User: How can a nanobody grip a site that mixes oily aromatic side chains, charged residues and exposed strand backbone? The target is a NIPSNAP domain-containing protein from Chloroflexota.

Target sequence: MIVERLVFTAKFGQGDTVVTAFKEWQERFNARFGLSARLLVDVTGPMFTVVVENEYRDMAHMAEVGARERAFFAEPEFQQWFARWSNAVEQGARELYEVVA

Starting nanobody: QVQLVESGGGLVQAGGSLRLSCAASGRTSIIQAMGWFRQAPGKEREFVAAIAWRGGRTYYADSVKGRFTISRDNAKNTVYLQMNSLKPEDTAVYYCAAVKIDLGYADFEGLYHYWGQGTQVTVSS

Folding the sequences together gives this model.
């Protein structure tokens, strides 16, 4: 099992912008791609941290979902959504983990 | 907050080689990947190659696989595109670009937040 973590560092005071954008889209995005993403925010540690976690059966499953996501990225709807929050983010790192237990 | 400056473009004969460089400056710690796009006259800009900052994974367009190699120098915040076996069809303005948000896809220009001014590559037959 593969865990994907998208770790966003929001600009000062912009954490709510990022959280709102993902909350609005979470159910739709999960339904469209067959995902059950979790949305996390900092309790301690660096302020303005937003994390999106996805699980995949394996790398092949992740690649299959990725192919479907690529088609969606070309749509104006995605591009408009991405533009709403991407400027509120300093950076977003992508991390992949294998579940060993 | 990130500036990208390309160099190394020029005129070369078919079958020749060129090496493009892209130096990043400013807040380079936010860069998650860098890549190259190109635009020939009358054509849409197209993806060429990219390299992720974490893990160093590389991506290539099918038209350049085996001929072009993307690499990076972490100490210099610089990405290189080594272009071998050049063809007239490789003639284009080459743009360096960077993402600050890595969603796992390096070949969509809509995800690139920072762009260089471009450098001309001309391959004569």
């Amino acid at each position: 099992m593969i865990v994907e973590r998208l770790v966003f560092t929001a600009k000062f005071g912009q954490g709510d912008t990022v959280v709102t954008a993902f909350k609005e889209w979470q159910e739709r995005f999960n339904a469209r791609f067959g995902l059950s993403a979790r949305l996390l925010v900092d309790v301690t540690g660096p302020m303005f941290t937003v994390v999106v976690e996805n699980e995949y059966r394996d790398m092949a499953h992740m690649a299959e979902v990725g192919a479907r996501e690529r088609a969606f990225f070309a749509e104006p709807e995605f591009q408009q959504w991405f533009a709403r929050w991407s400027n509120a983010v300093e950076q977003g790192a992508r991390e992949l983990y294998e579940v060993v237990a | 907050q990130v500036q990208l400056v390309e160099s190394g473009g020029g005129l070369v004969q078919a079958g020749g080689s060129l090496r493009l460089s892209c130096a990043a400056s400013g807040r380079t710690s936010i860069i998650q990947a860098m890549g190259w796009f190109r635009q020939a006259p009358g054509k849409e800009r197209e993806f060429v190659a990219a390299i992720a900052w974490r893990g160093g994974r590389t991506y290539y367009a099918d038209s350049v696989k085996g001929r072009f190699t993307i690499s990076r120098d972490n100490a210099k915040n610089t990405v290189y595109l080594q272009m071998n076996s050049l063809k007239p069809e490789d003639t284009a303005v080459y743009y360096c670009a960077a993402v600050k948000i890595d969603l796992g896809y390096a070949d969509f220009e809509g995800l690139y937040h920072y762009w260089g001014q471009g450098t001309q590559v001309t391959v004569s037959s």

Advisor: It needs to cover the nonpolar surface while giving buried polar groups partners to replace water. All structures and binding effects here are predicted by a model, and none is an experimental finding. Numbering runs sequentially along each chain, with no antibody scheme. Each round changes the binder and is compared with the parent sequence, the best design so far.

User: What does the first substitution, M34T in CDR1, do?

Advisor: The prediction is essentially unchanged, so the parent stays. Neither Met34 nor the smaller, polar threonine keeps any lasting contact with the target.

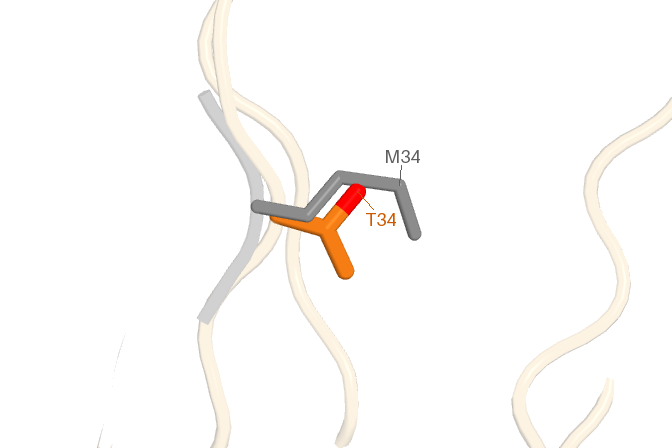
M34T, with no target residue near enough to draw; close-ups show old side chains in gray, new ones in orange and target residues in blue. Each close-up shows one of several predicted models, with close polar atoms joined by dashes; only those that persist from model to model count as bonds in the text.

User: What about G104L, F108W and L111W together in CDR3?

Advisor: They bring a large predicted loss and are dropped. In the parent, Gly104 grazes target Arg94, Phe108 lies against target Arg70 and Phe73, and Leu111 meets target Phe73, Phe78 and Phe82. The variant cannot be placed reliably. Every substitution adds bulk, so crowding is plausible, but none can be blamed individually.

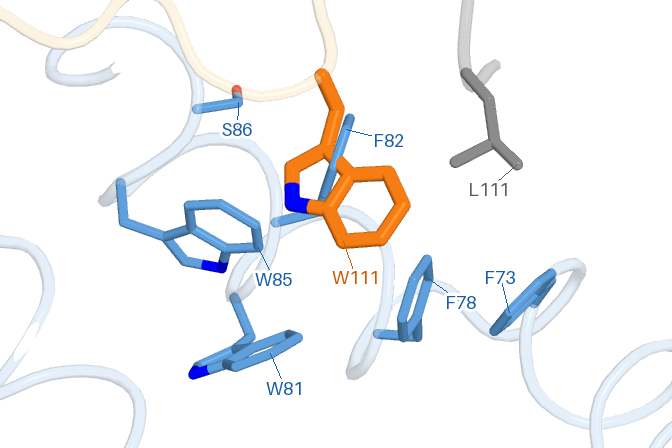
L111W overlaid on the parent's pose, near target Phe73, Phe78 and Phe82.

User: And D102E in CDR3?

Advisor: It scores below the parent and is not kept. Aspartate and glutamate both make a backbone-to-backbone hydrogen bond with target Gly92 and rest against target Arg94. The charge is also the same, so the contacts leave this loss unexplained.

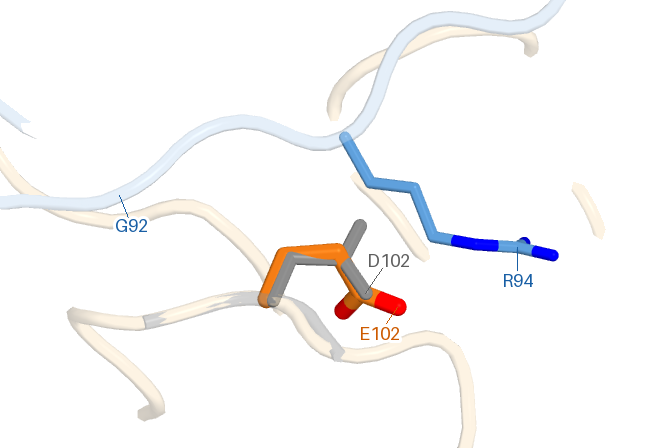
D102E with target Gly92 and Arg94.

User: Suppose D102E comes with V99M and Y105H, also in CDR3?

Advisor: That gives a predicted gain, and all three enter the parent sequence. Position 99 has no stable target contact before or after, and Glu102 keeps the aspartate's contacts. Like Tyr105, His105 lies along target Gly66, Arg70 and Phe73 and hydrogen-bonds to target Glu69, though it gives up the bond to Gly66's backbone. Since D102E alone was unfavorable, the benefit probably involves the other substitutions, which this round cannot separate.

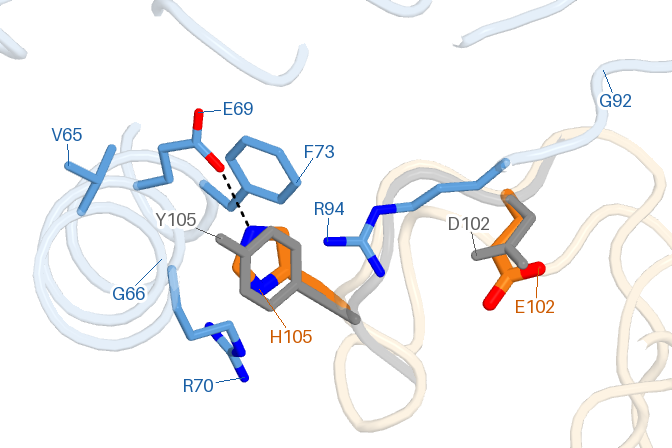
Y105H and D102E with target Gly66, Glu69, Arg70, Phe73, Gly92 and Arg94.

User: How does D107E in CDR3 fare?

Advisor: It scores above the parent and is carried forward. Asp107 already forms a salt bridge with target Arg70. Glu107 keeps it and also nestles against the arginine, so the extra methylene seems to add contact while preserving the charge pairing.

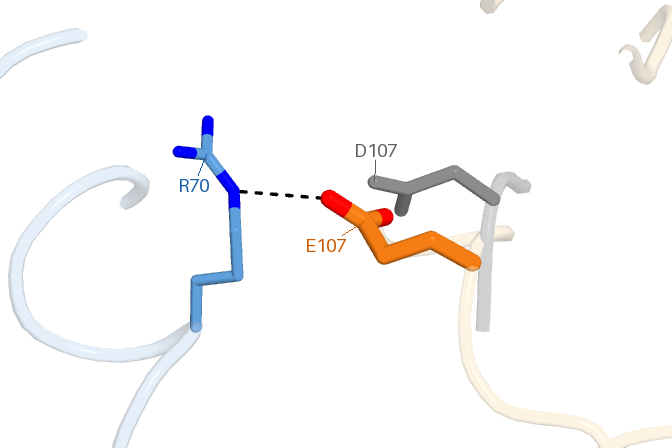
D107E with target Arg70.

User: What happens with K100R in CDR3?

Advisor: The two score about level, and lysine stays. Lys100 hydrogen-bonds to the backbone of target Ser86 and Val89, pairs its own backbone with target Gly92, and sits near the like charge of target Lys11. Arginine keeps those bonds, adds one to target Glu90's backbone and avoids Lys11. That looks helpful, yet yields no clear predicted benefit.

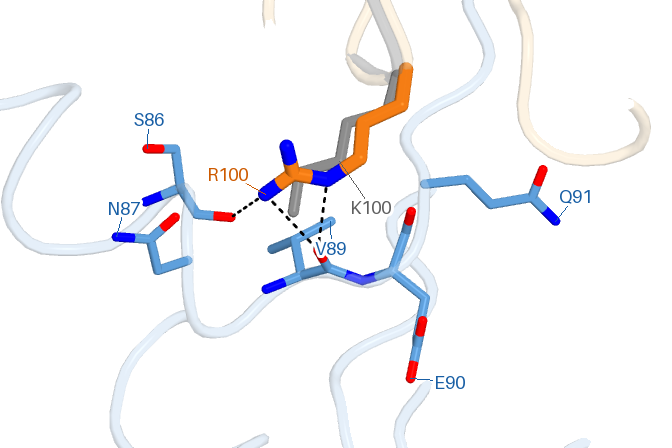
K100R with target Ser86, Val89 and Glu90.

User: Next, L103G, E107Q and L111I in CDR3?

Advisor: This variant scores far below the parent, which stands. No dependable binding arrangement emerges. Glycine removes the side chain touching target Phe8, Phe73 and Phe82, glutamine removes the charge paired with target Arg70, and isoleucine reshapes a contact with target Phe73, Phe78 and Phe82. Any of these could contribute.

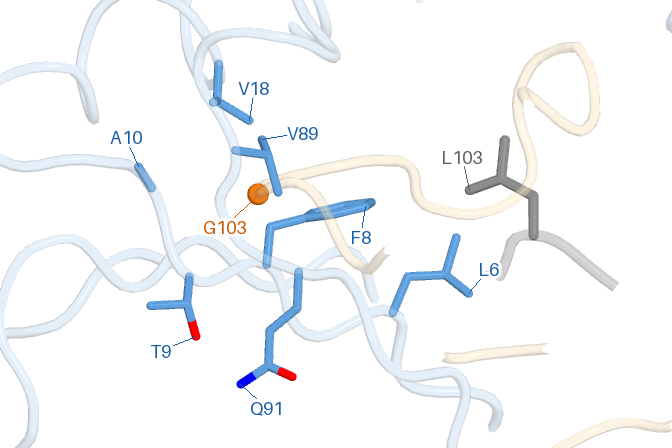
L103G overlaid on the parent's pose, near target Leu6, Phe8 and Val89.

User: What does F108L in CDR3 do?

Advisor: There is no appreciable predicted change, so Phe108 remains. Leucine still covers target Arg70 and Phe73, although it misses target Ala74 and the binder's Leu111 slips off Phe73. An aromatic ring appears dispensable here when another sizeable hydrophobic group replaces it.

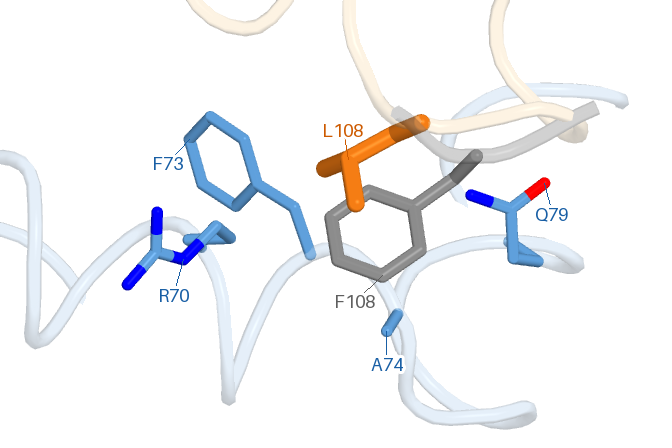
F108L with target Arg70, Phe73 and Ala74.

User: And L103V alone?

Advisor: The result is a predicted loss, and leucine is retained. Leu103 spans target Phe8, Phe73 and Phe82, whereas valine reaches only Phe73. The binder's Leu111 also loses Phe73. Valine is probably too short to fill the space among these rings.

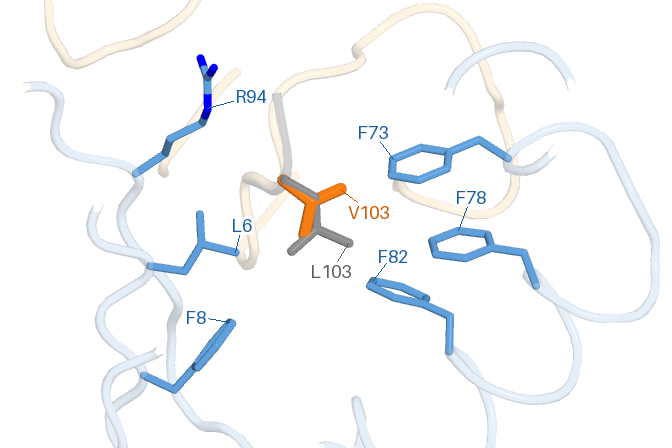
L103V with target Phe8, Phe73 and Phe82.

User: What if H105Y restores the original tyrosine?

Advisor: It scores below the parent, so histidine stays. Tyrosine still hydrogen-bonds to target Glu69 and touches target Gly66, Arg70 and Phe73, but fits less closely against Glu69, and the binder's Leu103 and Leu111 both lose Phe73. The smaller ring may let its neighbors settle better. This comparison suggests that histidine contributed to the earlier combined gain.

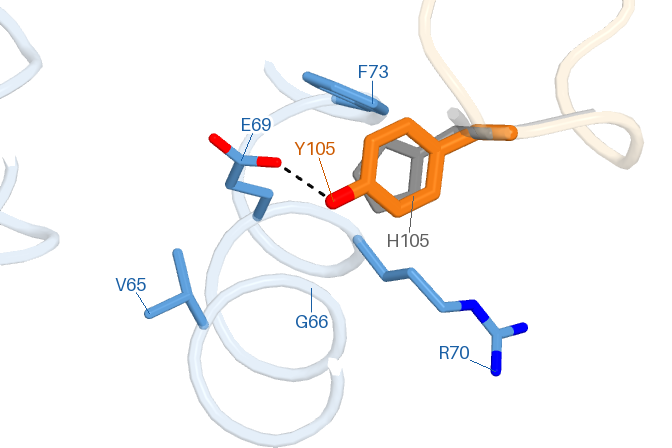
H105Y with target Gly66, Glu69, Arg70 and Phe73.

User: How about K100Y, I101F and L103K in CDR3?

Advisor: A large predicted loss follows, and the parent is kept. The model finds no convincing placement. Tyrosine replaces the lysine that bonds to target backbone, phenylalanine enlarges an isoleucine tucked against target Phe8, Phe82, Trp85 and Val89, and lysine puts a charge where Leu103 sat among aromatic rings. Burying that charge is likely costly, though its effect is not isolated.

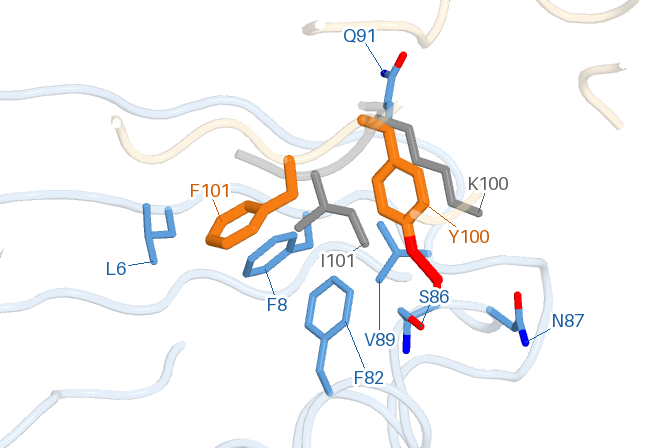
K100Y and I101F with target Phe8, Phe82, Ser86 and Val89.

User: What comes of G110Y in CDR3?

Advisor: It produces a predicted gain and joins the parent sequence. Gly110 only brushes target Gln79 and Phe82. Tyrosine lies against both, reaches target Phe73 and Phe78, and hydrogen-bonds to Phe73's backbone. Covering that aromatic surface with a polar anchor apparently outweighs what the binder gives up: Lys100's bond to target Ser86 and Leu111's contact with Phe78.

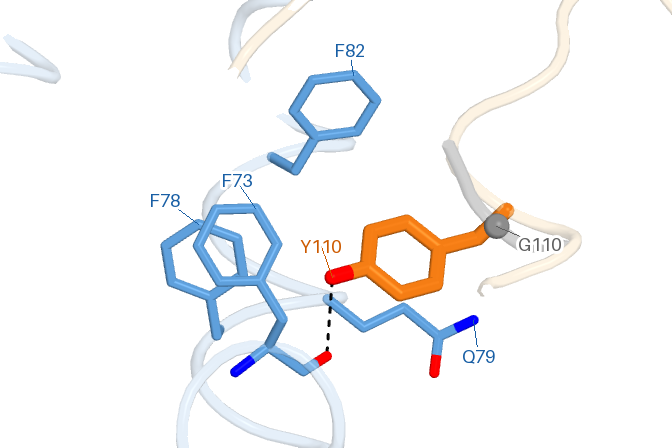
G110Y with target Phe73, Phe78, Gln79 and Phe82.

User: And W53K in CDR2?

Advisor: The prediction hardly moves, and Trp53 stays. Neither side chain engages the target consistently, which may be why such a different chemistry is tolerated.

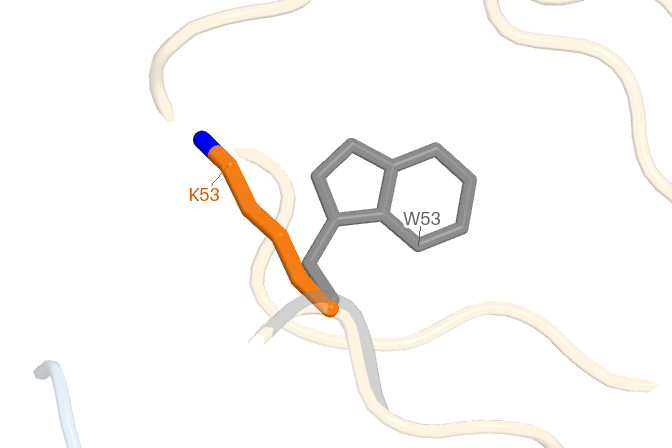
W53K, with no target residue near enough to draw.

User: What does Y110L do?

Advisor: It falls far below the parent and is discarded. With no trustworthy pose, leucine's contacts are unknown. It lacks both the flat ring that lies against the target's phenylalanines and the hydroxyl that can bond to backbone. Since glycine did allow a pose, leucine's branched shape may also fit poorly.

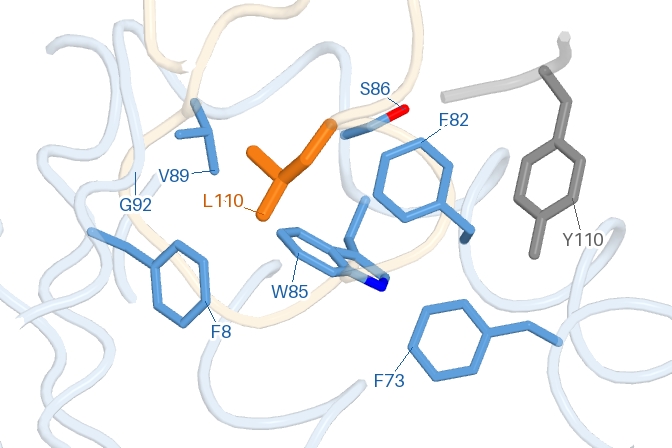
Y110L overlaid on the parent's pose, near target Phe8, Phe73 and Phe82.

User: What about L111R?

Advisor: The predicted loss is large, so Leu111 remains. Leucine sits against target Phe73 and Phe82, while the arginine variant has no reliable docking position. A long, charged side chain is probably hard to accommodate on this nonpolar patch.

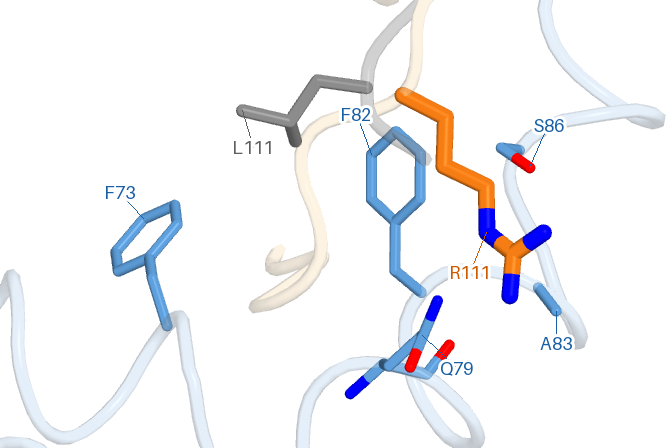
L111R overlaid on the parent's pose, near target Phe73, Gln79 and Phe82.

User: How do L103F, F108T and L111M fare together?

Advisor: They score below the parent and are not adopted. Phe103 keeps leucine's partners and adds target Leu6, Phe22 and Trp85, and Met111 holds target Phe73 and Phe82. However, Thr108 loses target Arg70 and Ala74 and only skims Phe73, while the binder's Tyr110 loses target Phe78. Those losses may outweigh the deeper reach at 103, but the effects are entangled.

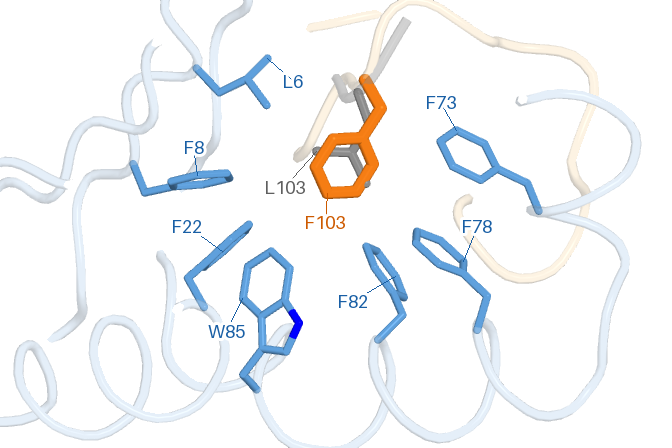
L103F with target Leu6, Phe8, Phe22, Phe73, Phe82 and Trp85.

User: And L103F with G104R and Y110W?

Advisor: The combination gives a large predicted loss, leaving the parent in place. Phe103 reaches target Leu6, Phe22, Phe78 and Trp81 but leaves Phe8. Arg104 forms salt bridges with target Glu4 and Glu69, and the binder's His105 gains a bond to target Gly66's backbone. Trp110 covers the same surface as tyrosine without the hydrogen bond, while the binder's Ile30 and Leu111 lose target Gln91 and Phe73, respectively. With so much new contact, the size of the loss is not readily explained.

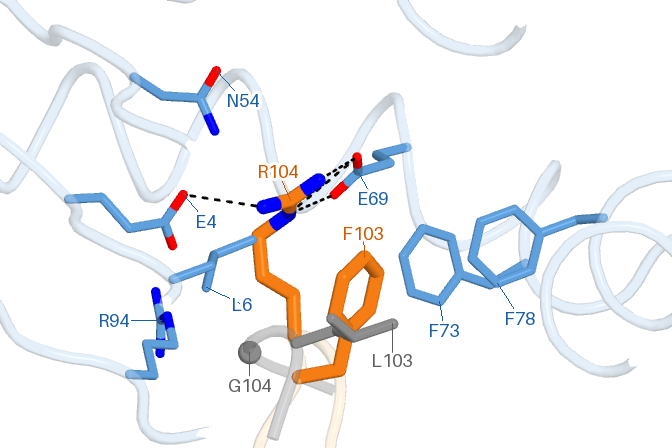
L103F and G104R with target Glu4, Leu6, Glu69, Phe73 and Arg94.

User: What does G104F do alone?

Advisor: It scores below the parent, so glycine is kept. Where Gly104 grazes target Arg94, phenylalanine presses against it and target Met62 and Gly66. The binder's His105 gains bonds to the backbone of target Gly66 and Arg70, but loses its snug fit on Gly66 and its bond to target Glu69. Its neighbor Leu103 loses target Phe8. Bulk here seems to displace the adjoining residues, consistent with the losses in both combinations that enlarged this position.

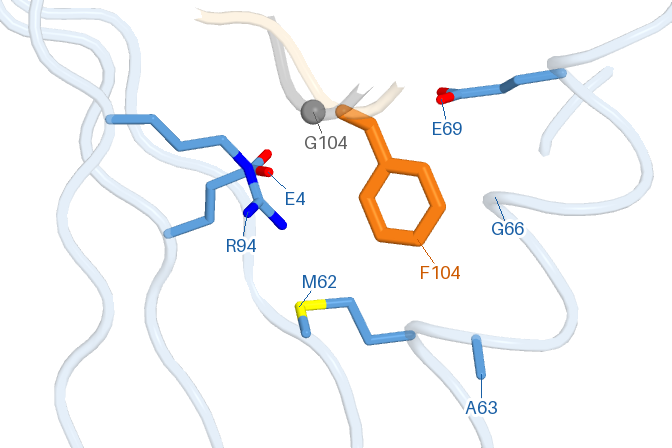
G104F with target Met62, Gly66, Glu69 and Arg94.

User: And H105K?

Advisor: It scores far below the parent and is set aside. His105 lies along target Gly66, Glu69, Arg70 and Phe73 and hydrogen-bonds to Glu69, but with lysine the complex cannot be modelled with confidence. Lysine might pair with Glu69, yet it lacks the ring shared by histidine and tyrosine and may be repelled by Arg70.

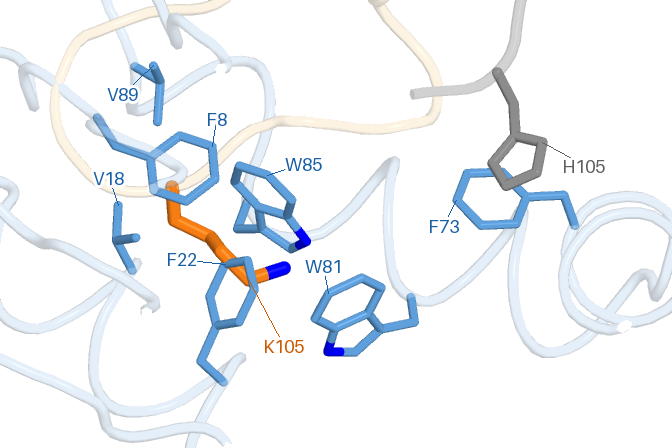
H105K overlaid on the parent's pose, near target Phe8, Phe22, Phe73 and Trp85.

User: Which design is best overall, and what does this target want?

Advisor: The best carries V99M, D102E, Y105H, D107E and G110Y. It scores far above the start, with a confidently predicted interface.

Final sequence: QVQLVESGGGLVQAGGSLRLSCAASGRTSIIQAMGWFRQAPGKEREFVAAIAWRGGRTYYADSVKGRFTISRDNAKNTVYLQMNSLKPEDTAVYYCAAMKIELGHAEFEYLYHYWGQGTQVTVSS

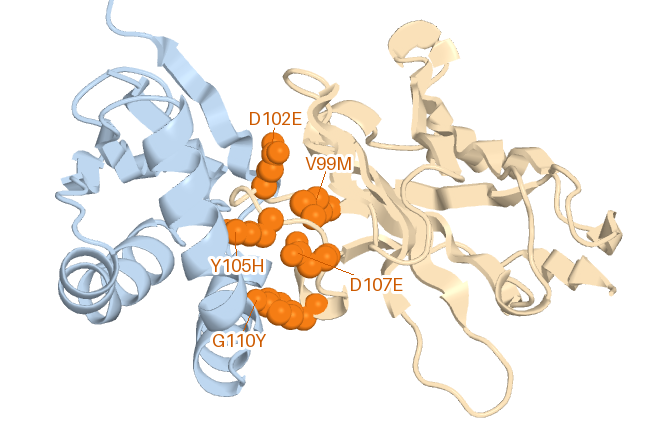
The final complex, with the target pale blue, the binder pale orange and side chains that differ from the start as orange spheres.

The predictions favor a CDR3 that covers the target's Phe8, Phe73, Phe78 and Phe82 with well-fitted hydrophobic groups: Ile101, Leu103 and Leu111, phenylalanine or leucine at 108, and Tyr110 with its hydrogen bond to target backbone.

Around that core, they favor His105 beside target Glu69, Glu107 against target Arg70, and lysine or arginine at 100. The backbones of binder residues 100 and 102 pair with target Gly92, though glutamate at 102 shows no benefit alone. In CDR1, Arg27 pairs with target Glu90 and Gln32 bonds to target Gln91, but neither is tested by substitution.

The predictions argue against shortening Leu103, adding bulk at Gly104, replacing Tyr110 with leucine, or placing a long positive side chain at 105 or 111. They favor added contact where it leaves the neighboring residues well seated on the aromatic core.